Q: What is the target, and where is its binding site?

A: It is a nucleotide-binding universal stress protein of the UspA family, from Lentzea. The modelled site spans an exposed strand, flanking helices and nearby loops. All structures and binding outcomes here are computed predictions, not experimental measurements.

Q: Here is the target sequence: MSDNELRPIVVGVDGSAAGAAAFRWAAAEARRWGCSLDAISVWHMDYGVMTNPRAVASGLDPASMEAENRSVLEAATADAEDADVRRILIEGDAKKLLVEMSRDARMLVVGNRGRGTVSELLLGSVSAYCVHHATCPVVVVKTP

And here is the starting binder, an antibody Fv: VH: EVTLKESGPALVKPTQTLTLTCTFSGFSRLFNDVMLGWIRQPPGKALEWLANIYTPYYKRYNPSLKNRLTISKDTSKNQVVLTMTNMDPVDTATYYCARILFKSFDVWGQGTMVTVSS VL: DIQMTQSPSSLSASVGDRVTITCLASEDIDGSLAWYQQKPGKAPKLLIYAAGFLQSGVPSRFSGSGSGTDYTLTISSLQPEDFATYYCQQFWDFTLTFGGGTKVEIK

Backbone model:
């Protein structure tokens, strides 16, 4: 049993079209290798805002925000029935967490843009960071 | 209902390695989606965080103990295992396993007392 | 590493008193703070998470407040069952730190 056959593919998902394309590509690749796929969605919570009553009424409390982000992760990974997918939702800094969680992965798969990326940029900030800092092969999946 | 149970030896000799197991059960979430941590408390003293684990690739250790600690997660048994090397009498404490949700320990085990002596 | 300074280390109060416990972080933790109650011989119990959110099943006499580096746990009317040691805990960065604890004794 080789180390490569046990190591997962890691893919970052964020609800964007680029993230969805990255997930579909990673799922097909994981099926080819016969390895698991870790689909990671990272979200951020400003805990200082959580004590404001108007923020809570607007659905910015921790439980509501986690539920919304989990719904995005599940929708973004719905089309993966044959792949062995682990859906991972974690709060923190997306670029640091994707690099860290991919340390021993077969590869890290990201889209070329994220939710906040304008169309004239060639590579979003998270994807650029992953290319520079990941210690495994990085695959950037392009979309038009 | 989520429950956690610590298991391991009650007595350890100095220099030996301590292995503690936390077994998770309940209806809440899939075990892959559960973050767990270890905390200890020497008799009459404050709580001290040891380590936490979410995935095999997302682990954190108390920096003052990082060279002595190893944490792992066995999803087939719903268990988290903590190993602590080179035990010393100052490591005598109650050891707790707890679930992490919203950066807080929301469910605790009952704890297991570990005494380190000759 | 972020240090948590909890004060007072102990206090005595009567049933019905308003009790205030403070936690000071060595740097801004942006509300990433929890409060725990621990009775003798028992595991700690979560009271407050995210600085001000009451955990399910915790009486409403408990409240948390604060921001930045300064945080407060308040018991609005102390009850006999509130005799315990209280701990704060931060999880702002990649490590966790507990305060030194506050022992609350009933006069």

How do they meet?

A: H: and L: mark the binder's heavy and light chains, unprefixed residues are the target's, and numbering is sequential along each chain. H:Tyr54 and H:Thr55 lie against the strand around Ile88, while H:Tyr57 and H:Tyr58 reach Met101. H:Phe102, L:Tyr49 and L:Phe53 gather around Pro62. Salt bridges join H:Arg29 to Glu66, H:Asp33 to Arg70, H:Arg60 to Glu100 and H:Lys103 to Glu91.

Q: Would H:T55G/L:G31E make the binder better?

A: Probably not; it is predicted to be worse than the start. H:Thr55 rests on Ile88 and L:Gly31 grazes Tyr47, but the mutant cannot be placed reliably. Removing one side chain and adding a charged one elsewhere could each be costly.

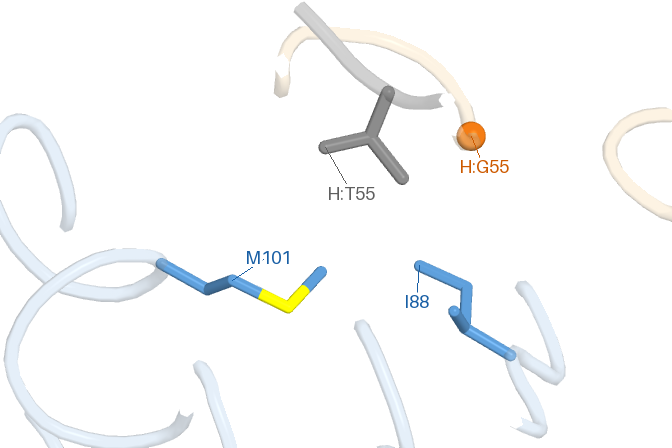
H:T55G near Ile88 and Met101, with the old side chain gray, the new one orange and target residues blue. Each close-up shows one of several predicted models, with close polar atoms joined by dashes; the text goes by what most predictions agree on, which may be fewer bonds.

Q: Does H:K103G/L:A50L undermine what the running best already does well?

A: Yes, severely, the predictions say. H:Lys103 pairs with Glu91 and L:Ala50 sits against Tyr47. Glycine removes the charge and leucine may crowd the tyrosine, though without a dependable model of the mutant complex this is only inference.

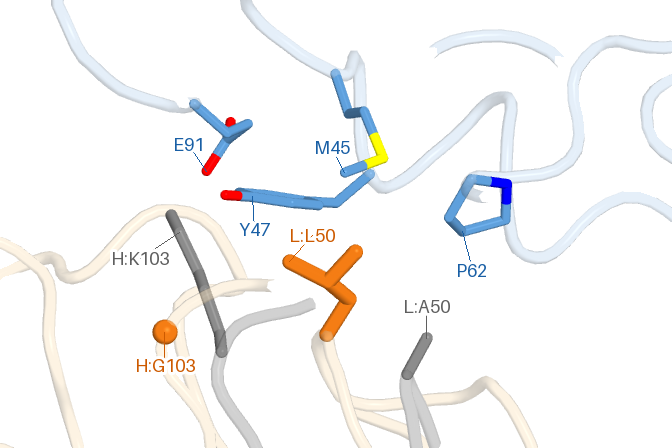
L:A50L and H:K103G with Met45, Tyr47, Pro62 and Glu91.

Q: Suppose H:K103V/L:A51H were introduced. What would happen to binding?

A: It is expected to weaken greatly. Valine cannot replace the lysine's salt bridge to Glu91, and histidine adds bulk where L:Ala51 has no stable target contact. The mutant's placement is too uncertain to read new contacts.

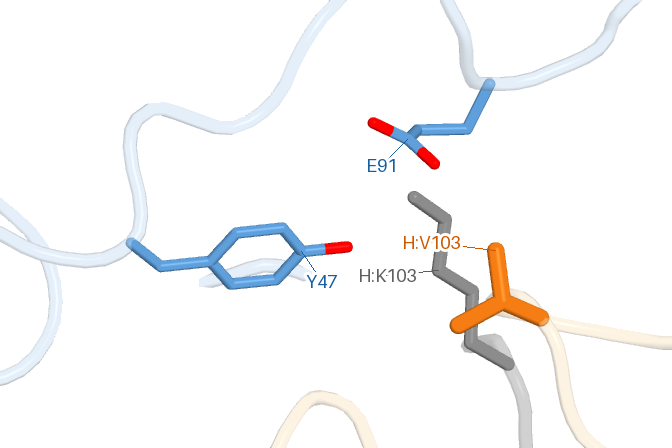
H:K103V with Tyr47 and Glu91.

Q: I'm thinking about L:D30S/L:F94E. Worth it?

A: Probably, yes. A large gain in binding is predicted, and this becomes the running best. In the first light-chain loop, L:Asp30 sits near the similarly negative Asp46, whereas neutral serine just brushes Tyr47 and Gly48. Relief of repulsion is plausible, but L:F94E may contribute too, although neither residue there holds a target contact.

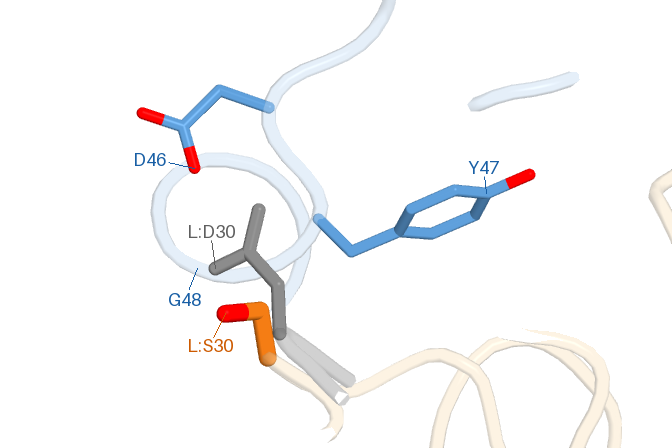
L:D30S with Asp46, Tyr47 and Gly48.

Q: Would H:Y54R/L:S32R improve on that?

A: Probably not; it looks far worse in the predictions. H:Arg54 keeps the tyrosine's hydrogen bond to the Leu89 backbone but loses its packing against Ile88 and Ile90, and H:Thr55 and H:Tyr57 leave Met101. L:Arg32 meets Tyr47 more fully than serine and pairs with Glu91, apparently too little to offset the lost nonpolar contact.

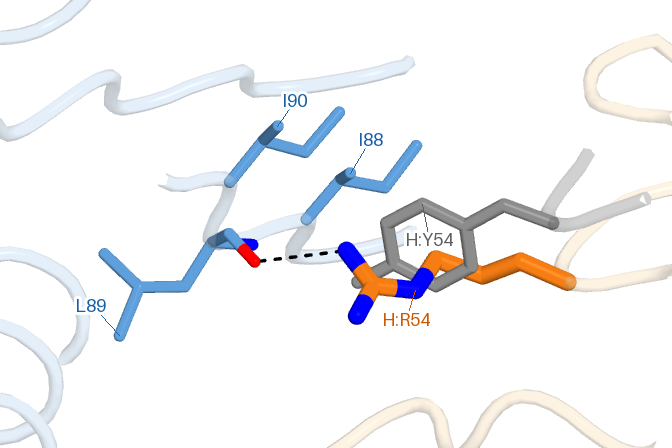
H:Y54R with Ile88, Leu89 and Ile90.

Q: Does H:D33W/L:S30M undermine the running best?

A: Yes, predicted binding falls. In the first heavy-chain loop, tryptophan trades the salt bridge between H:Asp33 and Arg70 for contact with Ile88. L:Met30 only skims Tyr47, and H:Lys103 loses its packing there. The missing charge pair is a likely cause, though it is not isolated.

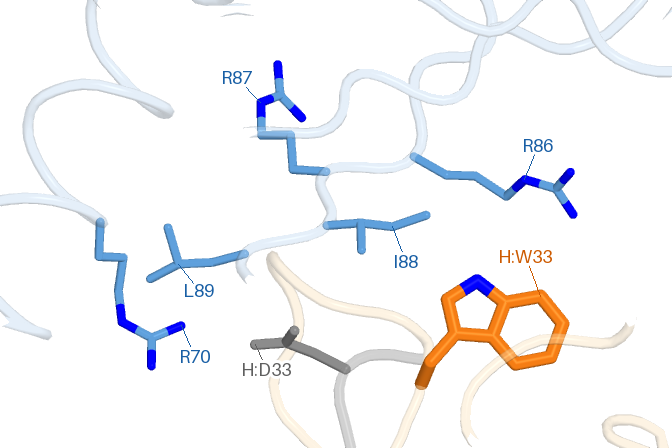
H:D33W with Arg70 and the stretch from Arg86 to Leu89.

Q: What would happen with H:K103S/L:Y49W?

A: Binding is predicted to drop sharply. In the running best, H:Lys103 both lies against Tyr47 and pairs with Glu91, while the framework residue L:Tyr49 touches Pro62. Serine lacks lysine's reach and charge, and tryptophan may fit poorly, but no trustworthy arrangement emerges for this mutant.

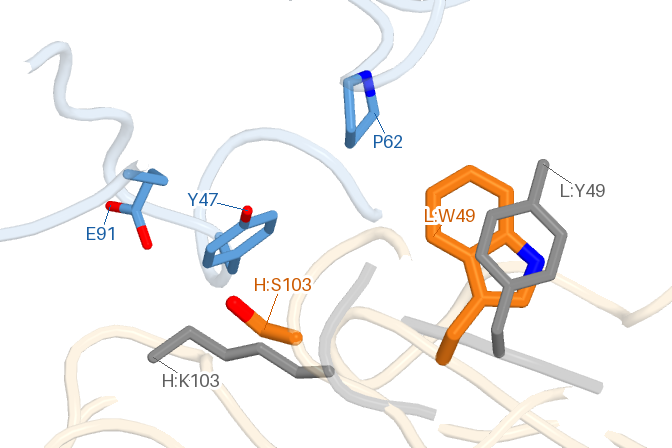
H:K103S and L:Y49W with Tyr47, Pro62 and Glu91.

Q: Is L:S32D/L:F53M worth making?

A: Probably not; a large fall is predicted. L:Asp32 loses serine's faint contact with Tyr47. L:Met53 keeps Met50 and Pro62 and adds Tyr47, but gives up the ring's contacts with Val56 and Asp61. The binder shifts, shedding packing at Met101 and bringing like charges together: H:Arg60 near Arg103, and L:Glu94 near Glu100.

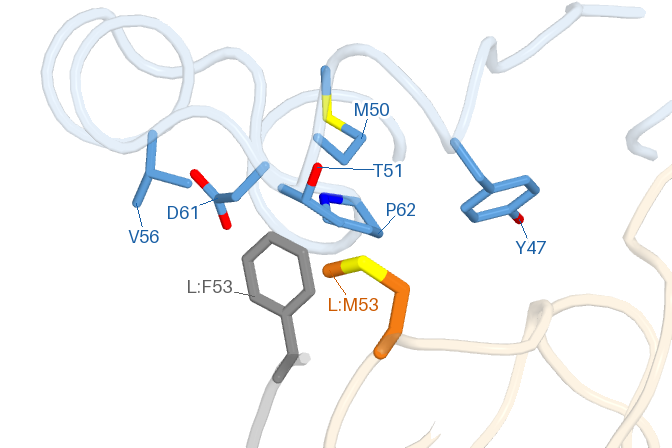
L:F53M with Tyr47, Met50, Val56, Asp61 and Pro62.

Q: Would H:Y58M/L:Y49L make the binder better?

A: Probably not; modelled binding is much worse. H:Met58 keeps the tyrosine's contact with Leu97 but exchanges Ile90 for Glu100 and Met101, while L:Leu49 still meets Pro62. The binder moves, gaining contacts along the Arg70 helix but breaking the H:Asp33 salt bridge and the hold of H:Tyr54 on Ile88 and the Leu89 backbone. Either replaced ring may help set the orientation.

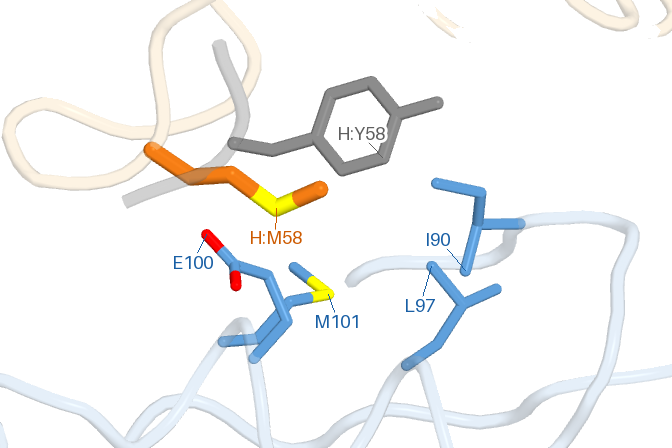
H:Y58M with Ile90, Leu97, Glu100 and Met101.

Q: Does H:Y58L/L:S30Y undermine what already works?

A: No, it is predicted to keep pace, though it is not carried forward. H:Leu58 also exchanges Ile90 for Glu100 and Met101, and L:Tyr30 stays as peripheral as serine. H:Tyr54 again loses Ile88 and its backbone bond, but H:Leu30 gains contacts with Glu74 and Arg87, which may compensate.

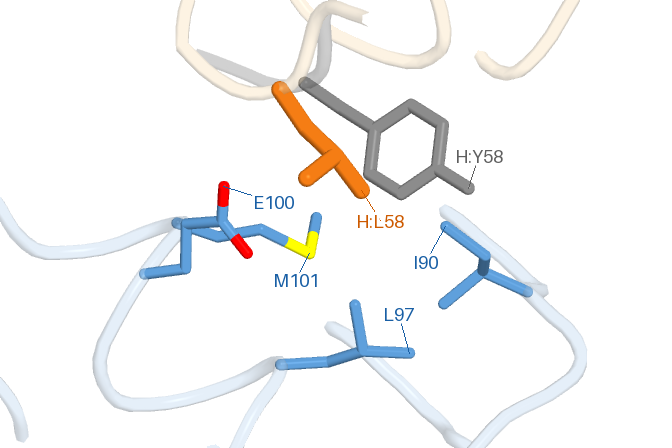
H:Y58L with Ile90, Leu97, Glu100 and Met101.

Q: Suppose H:K59L/H:R60K were introduced. What then?

A: Binding is expected to weaken. H:Leu59 loses a marginal contact with Glu100, while H:Lys60 preserves the arginine's salt bridge to it. Elsewhere, L:Glu94 comes near Glu100 and H:Thr55 leaves Met101, so keeping the charge pair does not seem sufficient.

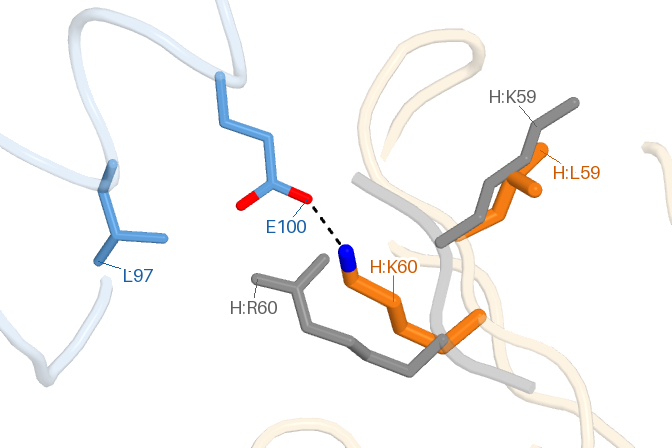
H:R60K and H:K59L with Leu97 and Glu100.

Q: How about H:Y57A/H:F102L? Worth it?

A: Probably, yes. A gain is predicted, and both edits join the running best. H:Ala57 still touches Met101 but no longer Asp104, suggesting the ring is dispensable. In the third heavy-chain loop, H:Leu102 retains Pro62, Ala63 and Glu66 and adds Trp43, a suitable nonpolar partner, although H:Lys103 slips off Tyr47. Neither edit can be credited alone.

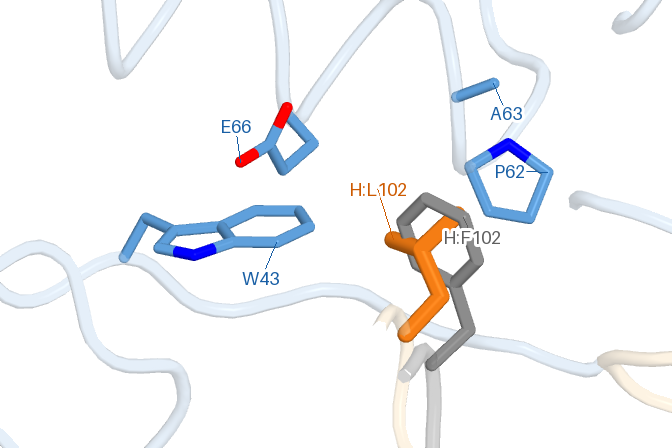
H:F102L with Trp43, Pro62, Ala63 and Glu66.

Q: Would H:Y58L/H:L102H make that binder better?

A: Probably not; it is predicted to be worse. H:His102 gains a hydrogen bond to Glu66 but loses Trp43. H:Leu58 keeps the tyrosine's partners and adds Glu100, while H:Tyr54 loses packing against Leu89. Since H:Y58L is tolerated in another pairing, suspicion falls on the more polar histidine.

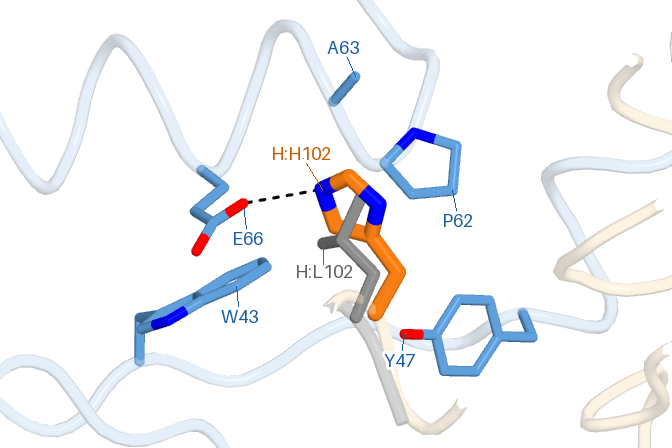
H:L102H with Trp43, Pro62, Ala63 and Glu66.

Q: Does H:R60H/H:L102V undermine the running best?

A: Yes, computed binding declines. H:His60, shorter than arginine and mostly neutral, loses the Glu100 salt bridge, and the smaller H:Val102 no longer reaches Trp43. H:Asp33 also nears the negative Glu74, and H:Thr55 leaves Met101. Gained links from H:Tyr54 to Arg70 and H:Lys103 to Glu91 apparently do not make up the difference.

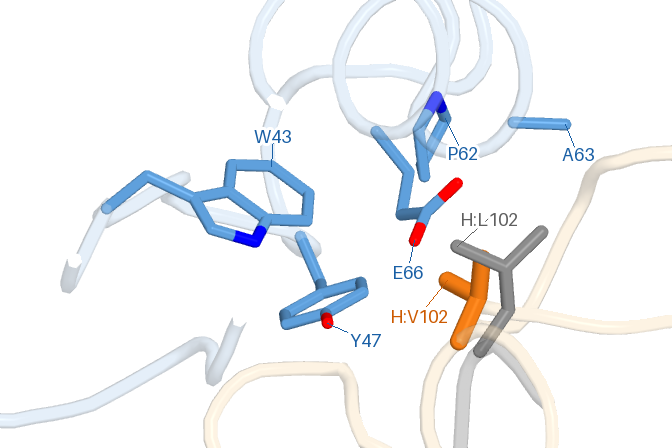
H:L102V with Trp43, Pro62, Ala63 and Glu66.

Q: Suppose H:Y54I/H:L102F were introduced. How would binding change?

A: It is predicted to improve, making this the running best. H:Ile54 keeps only Ile90 of the tyrosine's partners, the restored H:Phe102 gives up Trp43, and H:Thr55 leaves Met101. However, H:Leu30 and H:Asn32 gain backbone hydrogen bonds with Arg87, and H:Asp33 bonds to the Leu89 backbone. The smaller isoleucine may let that loop settle against the strand, though the two edits are not separated.

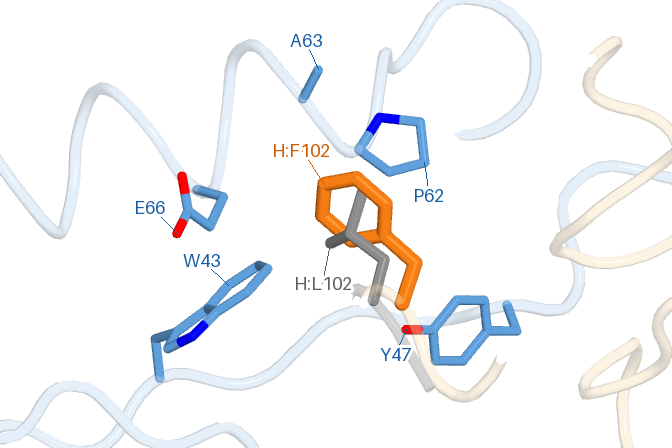
H:L102F with Trp43, Pro62, Ala63 and Glu66.

Q: Which design is best overall?

A: The one carrying H:Y54I/H:Y57A/L:D30S/L:F94E. It is predicted to bind far better than the start, with a confidently modelled interface. Its sequence is: VH: EVTLKESGPALVKPTQTLTLTCTFSGFSRLFNDVMLGWIRQPPGKALEWLANIITPAYKRYNPSLKNRLTISKDTSKNQVVLTMTNMDPVDTATYYCARILFKSFDVWGQGTMVTVSS VL: DIQMTQSPSSLSASVGDRVTITCLASEDISGSLAWYQQKPGKAPKLLIYAAGFLQSGVPSRFSGSGSGTDYTLTISSLQPEDFATYYCQQFWDETLTFGGGTKVEIK

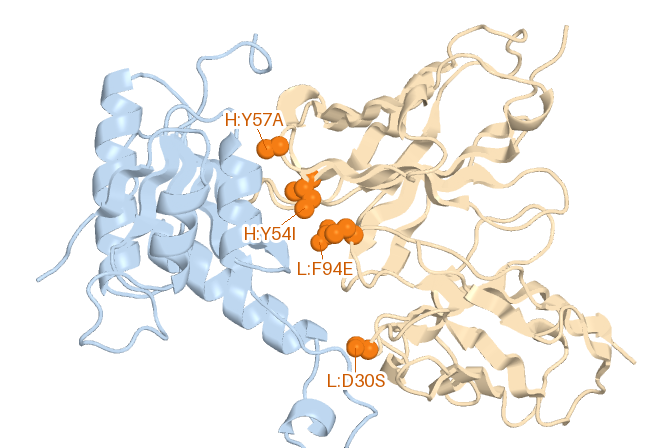
The whole final complex, with the target pale blue, the binder pale orange and side chains that differ from the start as orange spheres.

Q: What does this target want from a binder?

A: The predictions favor a first heavy-chain loop hydrogen-bonded to the strand at Arg87 and Leu89, with H:Phe31 against Leu73 and acidic H:Asp33 facing Arg70. Nearby, they favor nonpolar coverage of Ile88, Ile90, Leu97 and Met101 by H:Ile54, H:Thr55, a small H:Ala57 and H:Tyr58, with H:Arg60 reaching Glu100.

Around Pro62, they favor phenylalanine or leucine at H:102, alongside the rings of L:Tyr49 and L:Phe53. At Tyr47, they favor small L:Ala50 and long H:Lys103. Every mutant replacing that lysine fares far worse, although each has a second edit and the best design lacks its Glu91 salt bridge. Neutral L:Ser30 suits the edge of the site, ending in a backbone hydrogen bond with Gly48.

Because the edits come in pairs, these preferences are inferences. The predictions argue against an acid near Asp46, losing the salt bridges to Arg70 or Glu100, and trading nonpolar packing for an extra polar contact.